User: The target is a NIPSNAP domain-containing protein from an unclassified Deinococcus, possibly just one domain of it.

Target sequence: MIVVRNIFQLHFGKAKEALPLLKEMAALSPEGSARILADVTGSFYTMVLEITVADMADLETQYRAEVGNPAWSPLYARFTPLVLAGSREIFRIVD

Starting minibinder: SYKDLIKDPSEEAIEKLSVSEAQQAVIEITMKAKEDNSLENYELAYKILKVKLKKHPNKRILQEMLQNSRQYLIAAREYANQ

Predicted starting complex, target first:
């Protein structure tokens, strides 16, 4: 199992606008595969879209499906101006 | 509950909380402050952590939560002064 964390640093005060958009984008993922995390420690205004897939091939398939979904691009276009910086971390689940 | 603290944010009420109850209250109050851009709720979250750290000065998670909460508070105060 693979976990992908898309880590977003939001501009101050933009969580109110960004959270609904992030929830809509997460809802485009297969049911139960996505969750949204917020900082409790570390850098403030951090949001994480965490996605779990079976392997790297499924990650590729899911990415292609997302960029091909006509609902995704308008949400992403509204979301990115609210983001100061972003990064991606990929983990393998250890049994 | 954290809602009771929002209404009556006294140091006495905070002191009655366990460390874990205080940590959970800070998590919820900070989320609410982010959702409505409330300076008062950022101030309350920071106050809770300061009060608990007086009696638990070596609790690493509390220290880390305080540093996180301080970032929110500084930014919220700067915005309010514009």
């Amino acid at each position: 199992m693979i976990v992908v964390r898309n880590i977003f640093q939001l501009h101050f005060g933009k969580a109110k606008e960004a959270l609904p958009l992030l929830k809509e984008m997460a809802a485009l993922s297969p049911e139960g595969s996505a969750r949204i995390l917020a900082d409790v420690t570390g850098s403030f205004y951090t949001m994480v879209l965490e996605i779990t897939v079976a392997d790297m091939a499924d990650l590729e398939t899911q990415y292609r499906a997302e960029v091909g979904n006509p609902a995704w691009s308008p949400l992403y276009a509204r979301f990115t101006p609210l983001v100061l910086a972003g990064s991606r971390e990929i983990f393998r689940i250890v049994d | 509950s954290y809602k009771d603290l929002i209404k009556d944010p006294s140091e006495e009420a905070i002191e009655k909380l366990s460390v874990s109850e205080a940590q959970q209250a800070v998590i919820e109050i900070t989320m609410k402050a982010k959702e409505d851009n409330s300076l008062e709720n950022y101030e309350l979250a920071y106050k809770i952590l300061k009060v608990k750290l007086k009696k638990h000065p070596n609790k690493r998670i509390l220290q880390e939560m305080l540093q996180n909460s301080r970032q929110y508070l500084i930014a919220a105060r700067e915005y309010a002064n514009q």

Model: All structures and changes in binding discussed here are computational predictions, not laboratory measurements.

User: What does E35M do to the binder?

Model: It is predicted to be advantageous, and this mutant becomes the working design. Glu35, in the binder's third helix, only grazes the target's Lys16 and Leu19. Met35 rests against both and also reaches Ala15. A flexible, nonpolar side chain probably suits this helical patch, where even lysine offers a hydrocarbon stem to lie against.

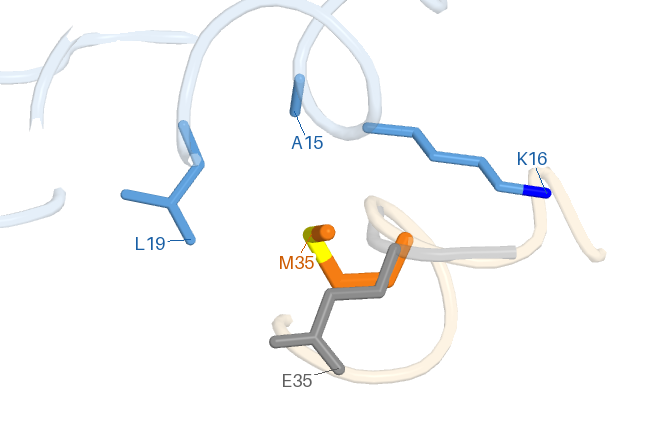
E35M beside the target's Ala15, Lys16 and Leu19, with the old side chain in gray, the new one in orange and target residues in blue. Here and below, any dashes link polar atoms that lie close in one sampled model; the text counts only contacts that most of the models share.

User: What about Q71Y?

Model: Predicted affinity decreases sharply, so Gln71 stays. From the binder's fifth helix, it hydrogen bonds to the backbone of the target's Gly42 and Phe44 and leans on Phe44. Tyrosine keeps the nonpolar contact but loses the hydrogen bonds, and the binder's Asn68 slips off the target's Val40. The glutamine amide seems to fit this loop's backbone in a way that a bulky ring cannot.

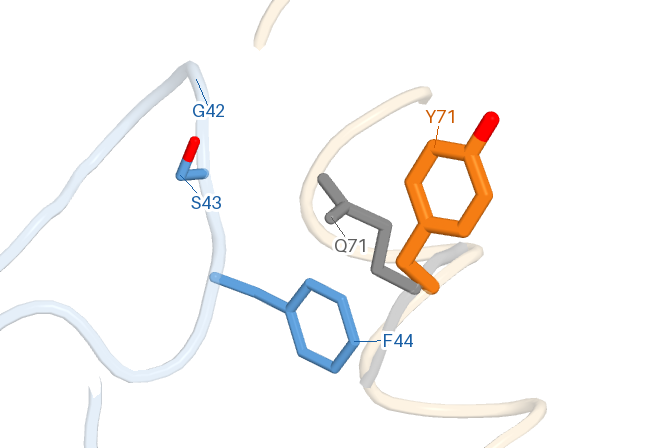
Q71Y with the target's Gly42, Ser43 and Phe44.

User: How does K34D fare?

Model: It underperforms badly in silico and is dropped. Lys34, in the binder's third helix, forms a salt bridge with the target's Asp39 and lies against Tyr45. Asp34 does neither, instead making a backbone hydrogen bond with the target's Lys23, while the binder's Met35 leaves Leu19. Placing a negative charge near Asp39 plausibly repels the binder into a different pose.

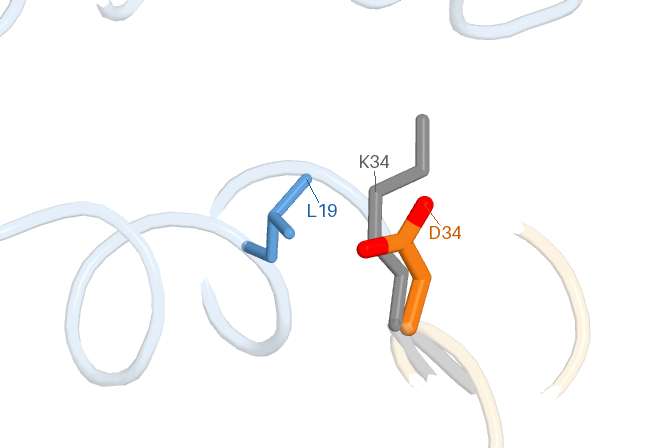
K34D with the target's Leu19, the old binder laid onto the new pose.

User: What happens with I27V, N68S and A76E together?

Model: The combination is predicted to be very damaging and is not kept. In the working design, Ile27 of the third helix touches the target's Val40. In the fifth helix, Asn68 hydrogen bonds to the target's Asp39 and Gly42 backbone while contacting Val40 and Thr41, and Ala76 brushes the target's Phe12. The mutant has no reliable modelled placement. Shortening two contacting side chains and adding a charge beside an aromatic ring could each hurt, but their effects cannot be separated.

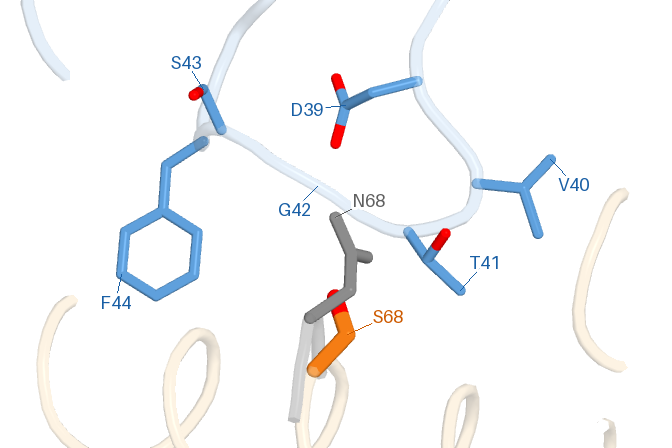
N68S with the target's loop from Asp39 to Phe44.

User: And A75W?

Model: This mutant is expected to be a much weaker binder, so alanine remains. Ala75, in the fifth helix, sits against the target's Phe12 and Phe44. Tryptophan touches both too, but the binder's Asn68 loses the target's Val40, and its Gln71 loses the hydrogen bond to the Gly42 backbone. The large ring may prop the helix away from the target's loop.

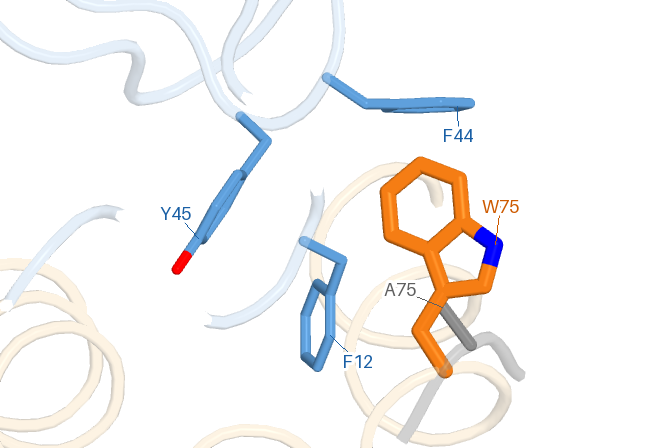
A75W with the target's Phe12, Phe44 and Tyr45.

User: What is the effect of Y42Q?

Model: It is predicted to destabilize the complex severely and is set aside. Tyr42, in the binder's fourth helix, hydrogen bonds to the target's Tyr45. With glutamine, the prediction settles on no trustworthy arrangement, so the new contacts are unknown. Glutamine can also form hydrogen bonds, but it may lack the reach and ring surface needed here.

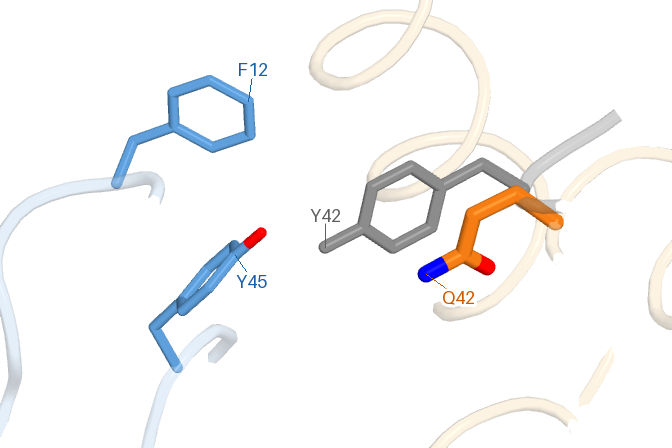
Y42Q with the target's Phe12 and Tyr45.

User: How about A76L?

Model: Predicted affinity decreases steeply, and Ala76 is retained. Leucine makes fuller contact with the target's Phe12 than alanine does, and the binder's Thr30, Lys34 and Tyr42 now meet the target's Phe44. However, the binder's Gln71 comes off Phe44, and its Tyr72 loses both its hydrogen bond and its packing with the target's Asp39. The added bulk appears to rearrange the interface, with the new contacts failing to make up for the old.

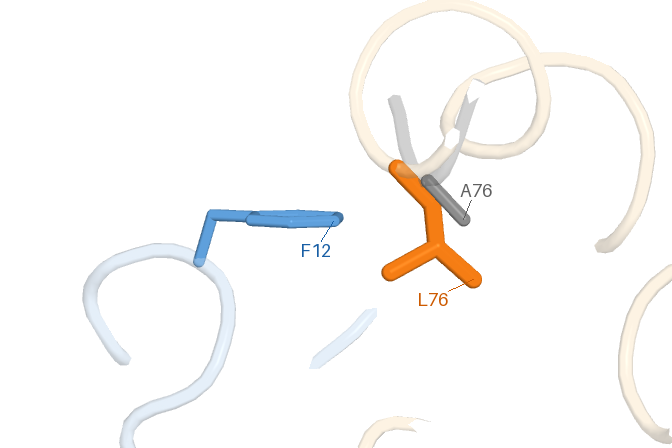
A76L with the target's Phe12.

User: What comes of combining I27T, M35F and N37Q?

Model: The mutant underperforms in silico, leaving the working design as it is. Thr27 still touches the target's Val40, as isoleucine did. Phe35 keeps the target's Lys16 and Leu19 but misses Ala15. In the binder loop that follows, Gln37 settles against the target's Gly13, whereas asparagine only skimmed Gly13 and Tyr45. Losing Ala15 or putting a polar group by Val40 might be responsible, but no single change can be blamed.

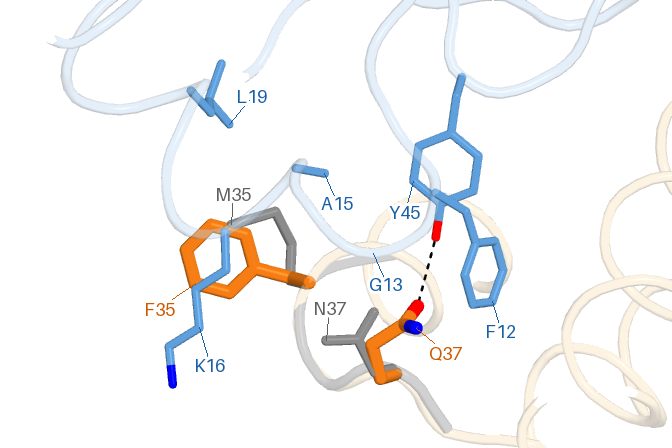
M35F and N37Q with the target's Phe12, Gly13, Ala15, Lys16, Leu19 and Tyr45.

User: And E64A with Q71I and Y79M?

Model: Together they are predicted to be highly damaging, and none is carried forward. All lie along the binder's fifth helix, where Glu64 rests on the target's Thr41, Gln71 bonds to the backbone of Gly42 and Phe44, and Tyr79 meets Phe12. No dependable pose emerges for the mutant. Isoleucine cannot make glutamine's side-chain hydrogen bonds, which echoes Q71Y, though the other changes may matter too.

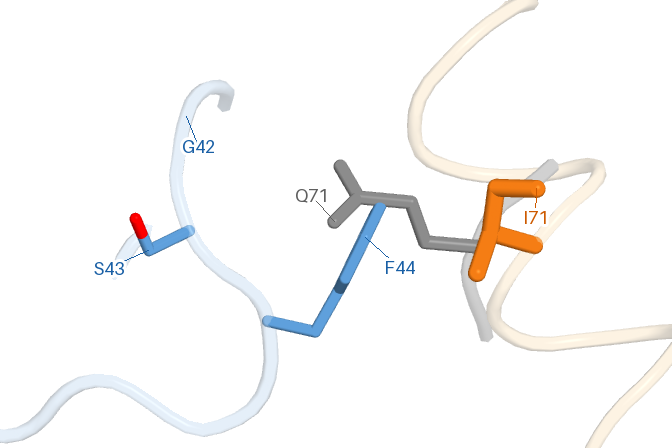
Q71I with the target's Gly42, Ser43 and Phe44.

User: What does A75D do?

Model: It is predicted to destabilize the complex greatly, so Ala75 stays. The mutant cannot be placed on the target with confidence. Alanine's methyl group lies against the target's Phe12 and Phe44, where burying a carboxylate would probably be costly. Taken with A75W, this suggests the position needs to be both small and nonpolar.

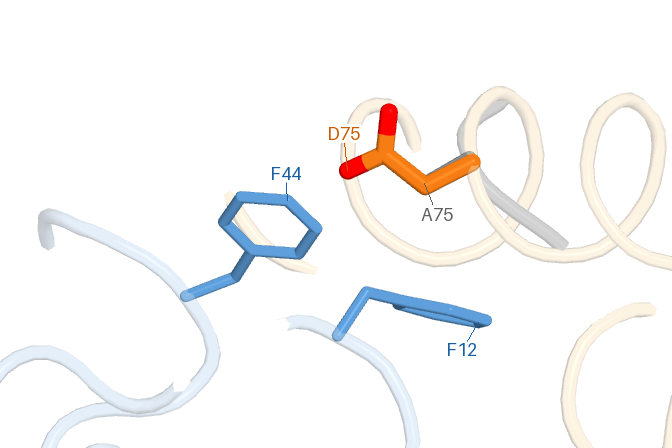
A75D with the target's Phe12 and Phe44, the mutant laid onto the earlier design's pose.

User: How do P9G, K34N and I74T fare together?

Model: Predicted affinity increases, and all three enter the working design. Binder positions 9, in a loop, and 74, in the fifth helix, make no consistent target contact before or after. Asn34 keeps lysine's contact with the target's Tyr45 but gives up the salt bridge to Asp39. That bridge is thus dispensable in this combination, so the trouble with K34D may lie more in the added negative charge. The contacts do not explain the gain or show which change brings it.

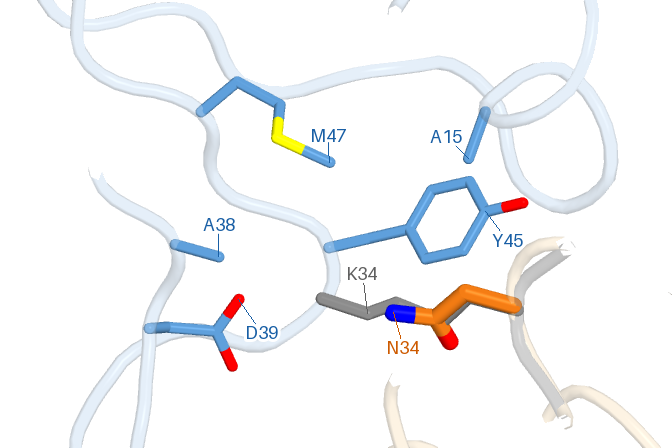
K34N with the target's Ala15, Ala38, Asp39, Tyr45 and Met47.

User: What about N34H, M65R and N68H?

Model: This mutant is expected to be a far weaker binder and is discarded. His34 still touches the target's Tyr45, and Arg65, in the fifth helix, still touches Val40. His68 keeps the hydrogen bond to Asp39 and the contact with Thr41, but bonds to the backbone of Val40 instead of Gly42 and no longer packs against Val40.

Elsewhere, the binder's Asn37 gains a hold on the target's Gly13, and its Tyr72 reaches Phe12. Yet Tyr72 stops packing against Asp39, and the binder's Gln71 loses its bond to the Gly42 backbone. A disturbed grip on that loop is a plausible cause, though it cannot be pinned on one change.

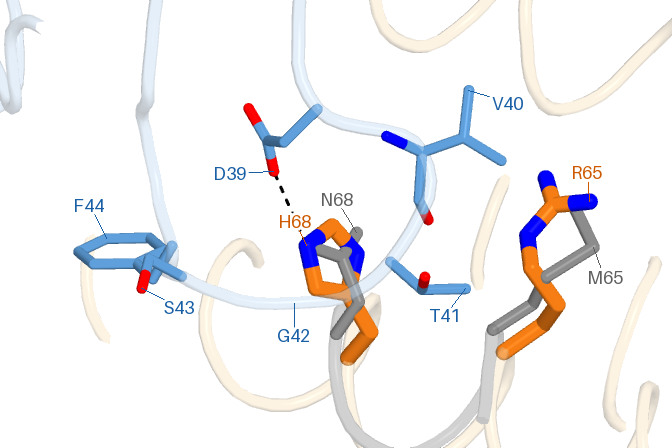
N68H and M65R with the target's loop from Asp39 to Phe44.

User: Does E78K matter?

Model: It is predicted to be tolerated, with essentially no difference, and the working design keeps Glu78. Although it is in the fifth helix, neither glutamate nor lysine here makes lasting contact with the target, which probably explains why reversing the charge does so little.

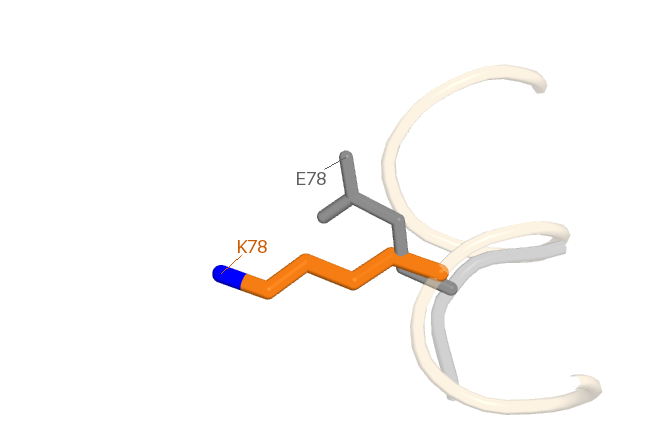
E78K, with no target residue close enough to be drawn.

User: What happens with Y42F?

Model: Predicted affinity decreases, so tyrosine stays. In the current working design, Tyr42 lies against the target's Phe12, and phenylalanine does the same. The binder's Asn34 gains a backbone hydrogen bond with the target's Tyr45, while its Ala76 loses Phe12. Since Y42Q does much worse, albeit in an earlier design, the ring seems to matter most, with the hydroxyl perhaps helping to position it.

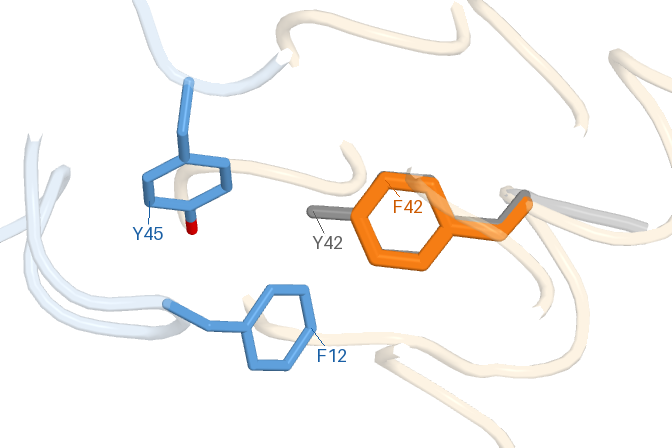
Y42F with the target's Phe12 and Tyr45.

User: And M35Y?

Model: The change is predicted to be strongly damaging and is not adopted. Methionine spans the target's Ala15, Lys16 and Leu19, but tyrosine holds only Leu19, and the binder's Ala76 parts from the target's Phe12. A rigid ring with a polar tip probably cannot follow this surface as methionine does.

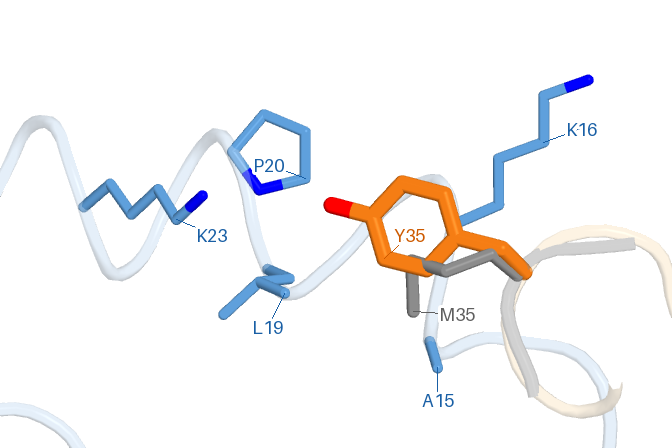
M35Y with the target's Ala15, Lys16, Leu19, Pro20 and Lys23.

User: What is the effect of Q23K?

Model: It outperforms the working design in silico and is carried forward. Position 23, in the binder's third helix, has no persistent target contact as either glutamine or lysine, so the contacts offer no explanation. An effect on the binder's own helix or on longer-range electrostatics is possible, but speculative.

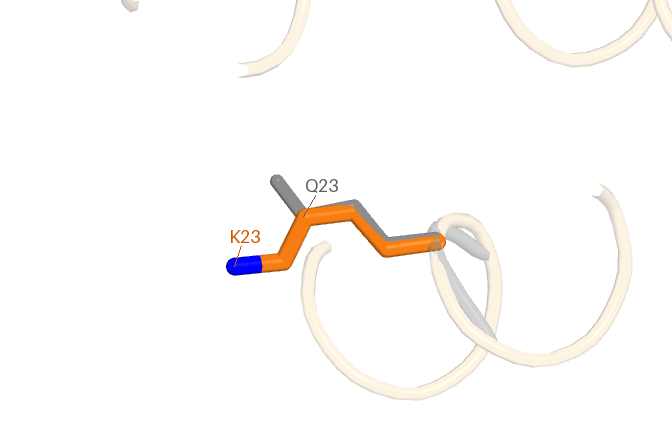
Q23K, with no target residue near enough to be drawn.

User: How does A76Q do?

Model: A much weaker binder is expected, and alanine remains. Both side chains touch the target's Phe12, so the contacts alone do not account for the drop. Because nonpolar leucine also does poorly here, size is a likelier problem than polarity alone.

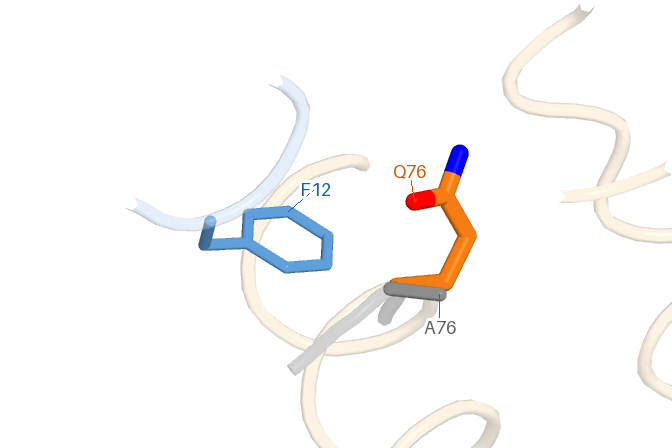
A76Q with the target's Phe12.

User: What about M35W?

Model: It is predicted to destabilize the complex, so Met35 is kept. Tryptophan touches the target's Lys16 but loses Ala15 and Leu19. The penalty is milder than with tyrosine, yet here too an aromatic ring covers only part of the patch, suggesting that shape matters alongside hydrophobicity.

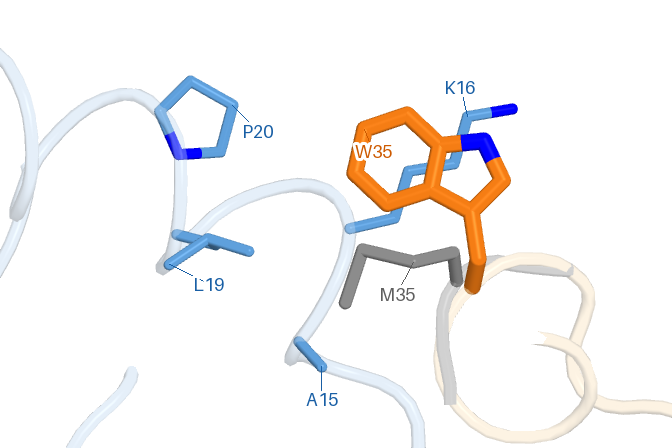
M35W with the target's Ala15, Lys16, Leu19 and Pro20.

User: And M35E?

Model: Predicted affinity decreases sharply, and methionine stays. The restored glutamate hardly reaches the target's Lys16 and misses Ala15 and Leu19, while the binder's Ala76 loses the target's Phe12. No salt bridge with Lys16 appears, supporting the idea that this spot rewards nonpolar contact over charge pairing.

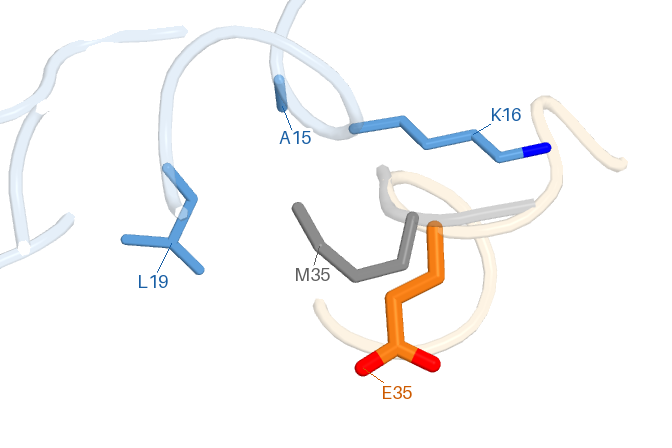
M35E with the target's Ala15, Lys16 and Leu19.

User: Which design is best overall, and what does this target want from a binder?

Model: The best carries P9G, Q23K, K34N, E35M and I74T. It far outperforms the starting design in silico, and its interface is predicted with confidence.

Final sequence: SYKDLIKDGSEEAIEKLSVSEAKQAVIEITMKANMDNSLENYELAYKILKVKLKKHPNKRILQEMLQNSRQYLTAAREYANQ

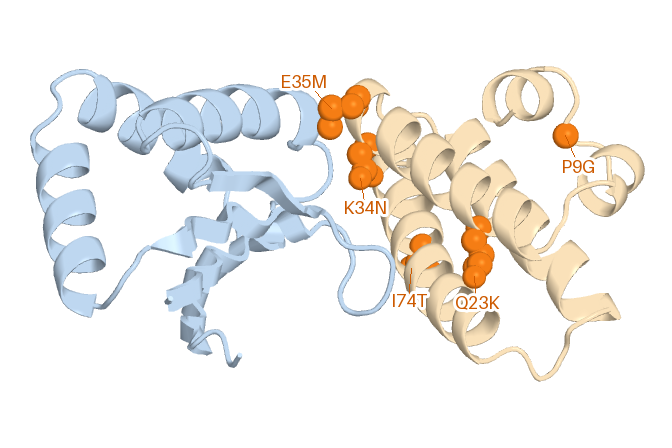
The final complex, with the target in pale blue, the binder in pale orange and side chains that differ from the start as orange spheres.

The predictions favor a binder whose fifth helix fits closely along the target's loop from Asp39 to Tyr45. The binder's Asn68 and Gln71 offer amides to the Gly42 backbone, Asn68 and Tyr72 hydrogen bond to Asp39, and Tyr72 also engages Phe44 and the Tyr45 backbone. The binder's Ile27 and Met65 cover the target's Val40, and its Glu64 rests on Thr41, though these are changed only in combinations and Tyr72 is never varied.

Around the target's Phe12 and Phe44, the predictions favor alanine at binder positions 75 and 76, with Tyr42 and Tyr79 also meeting Phe12. On the target's Ala15, Lys16 and Leu19, they favor a flexible, nonpolar methionine at binder position 35. Neutral asparagine serves at position 34, beside the target's Tyr45, and Lys23 on the binder helps for reasons that remain unclear.

They disfavor larger or charged side chains at binder positions 75 and 76, aromatic rings or glutamate at 35, aspartate at 34, replacing Tyr42, and trading Gln71's backbone hydrogen bonds for bulk.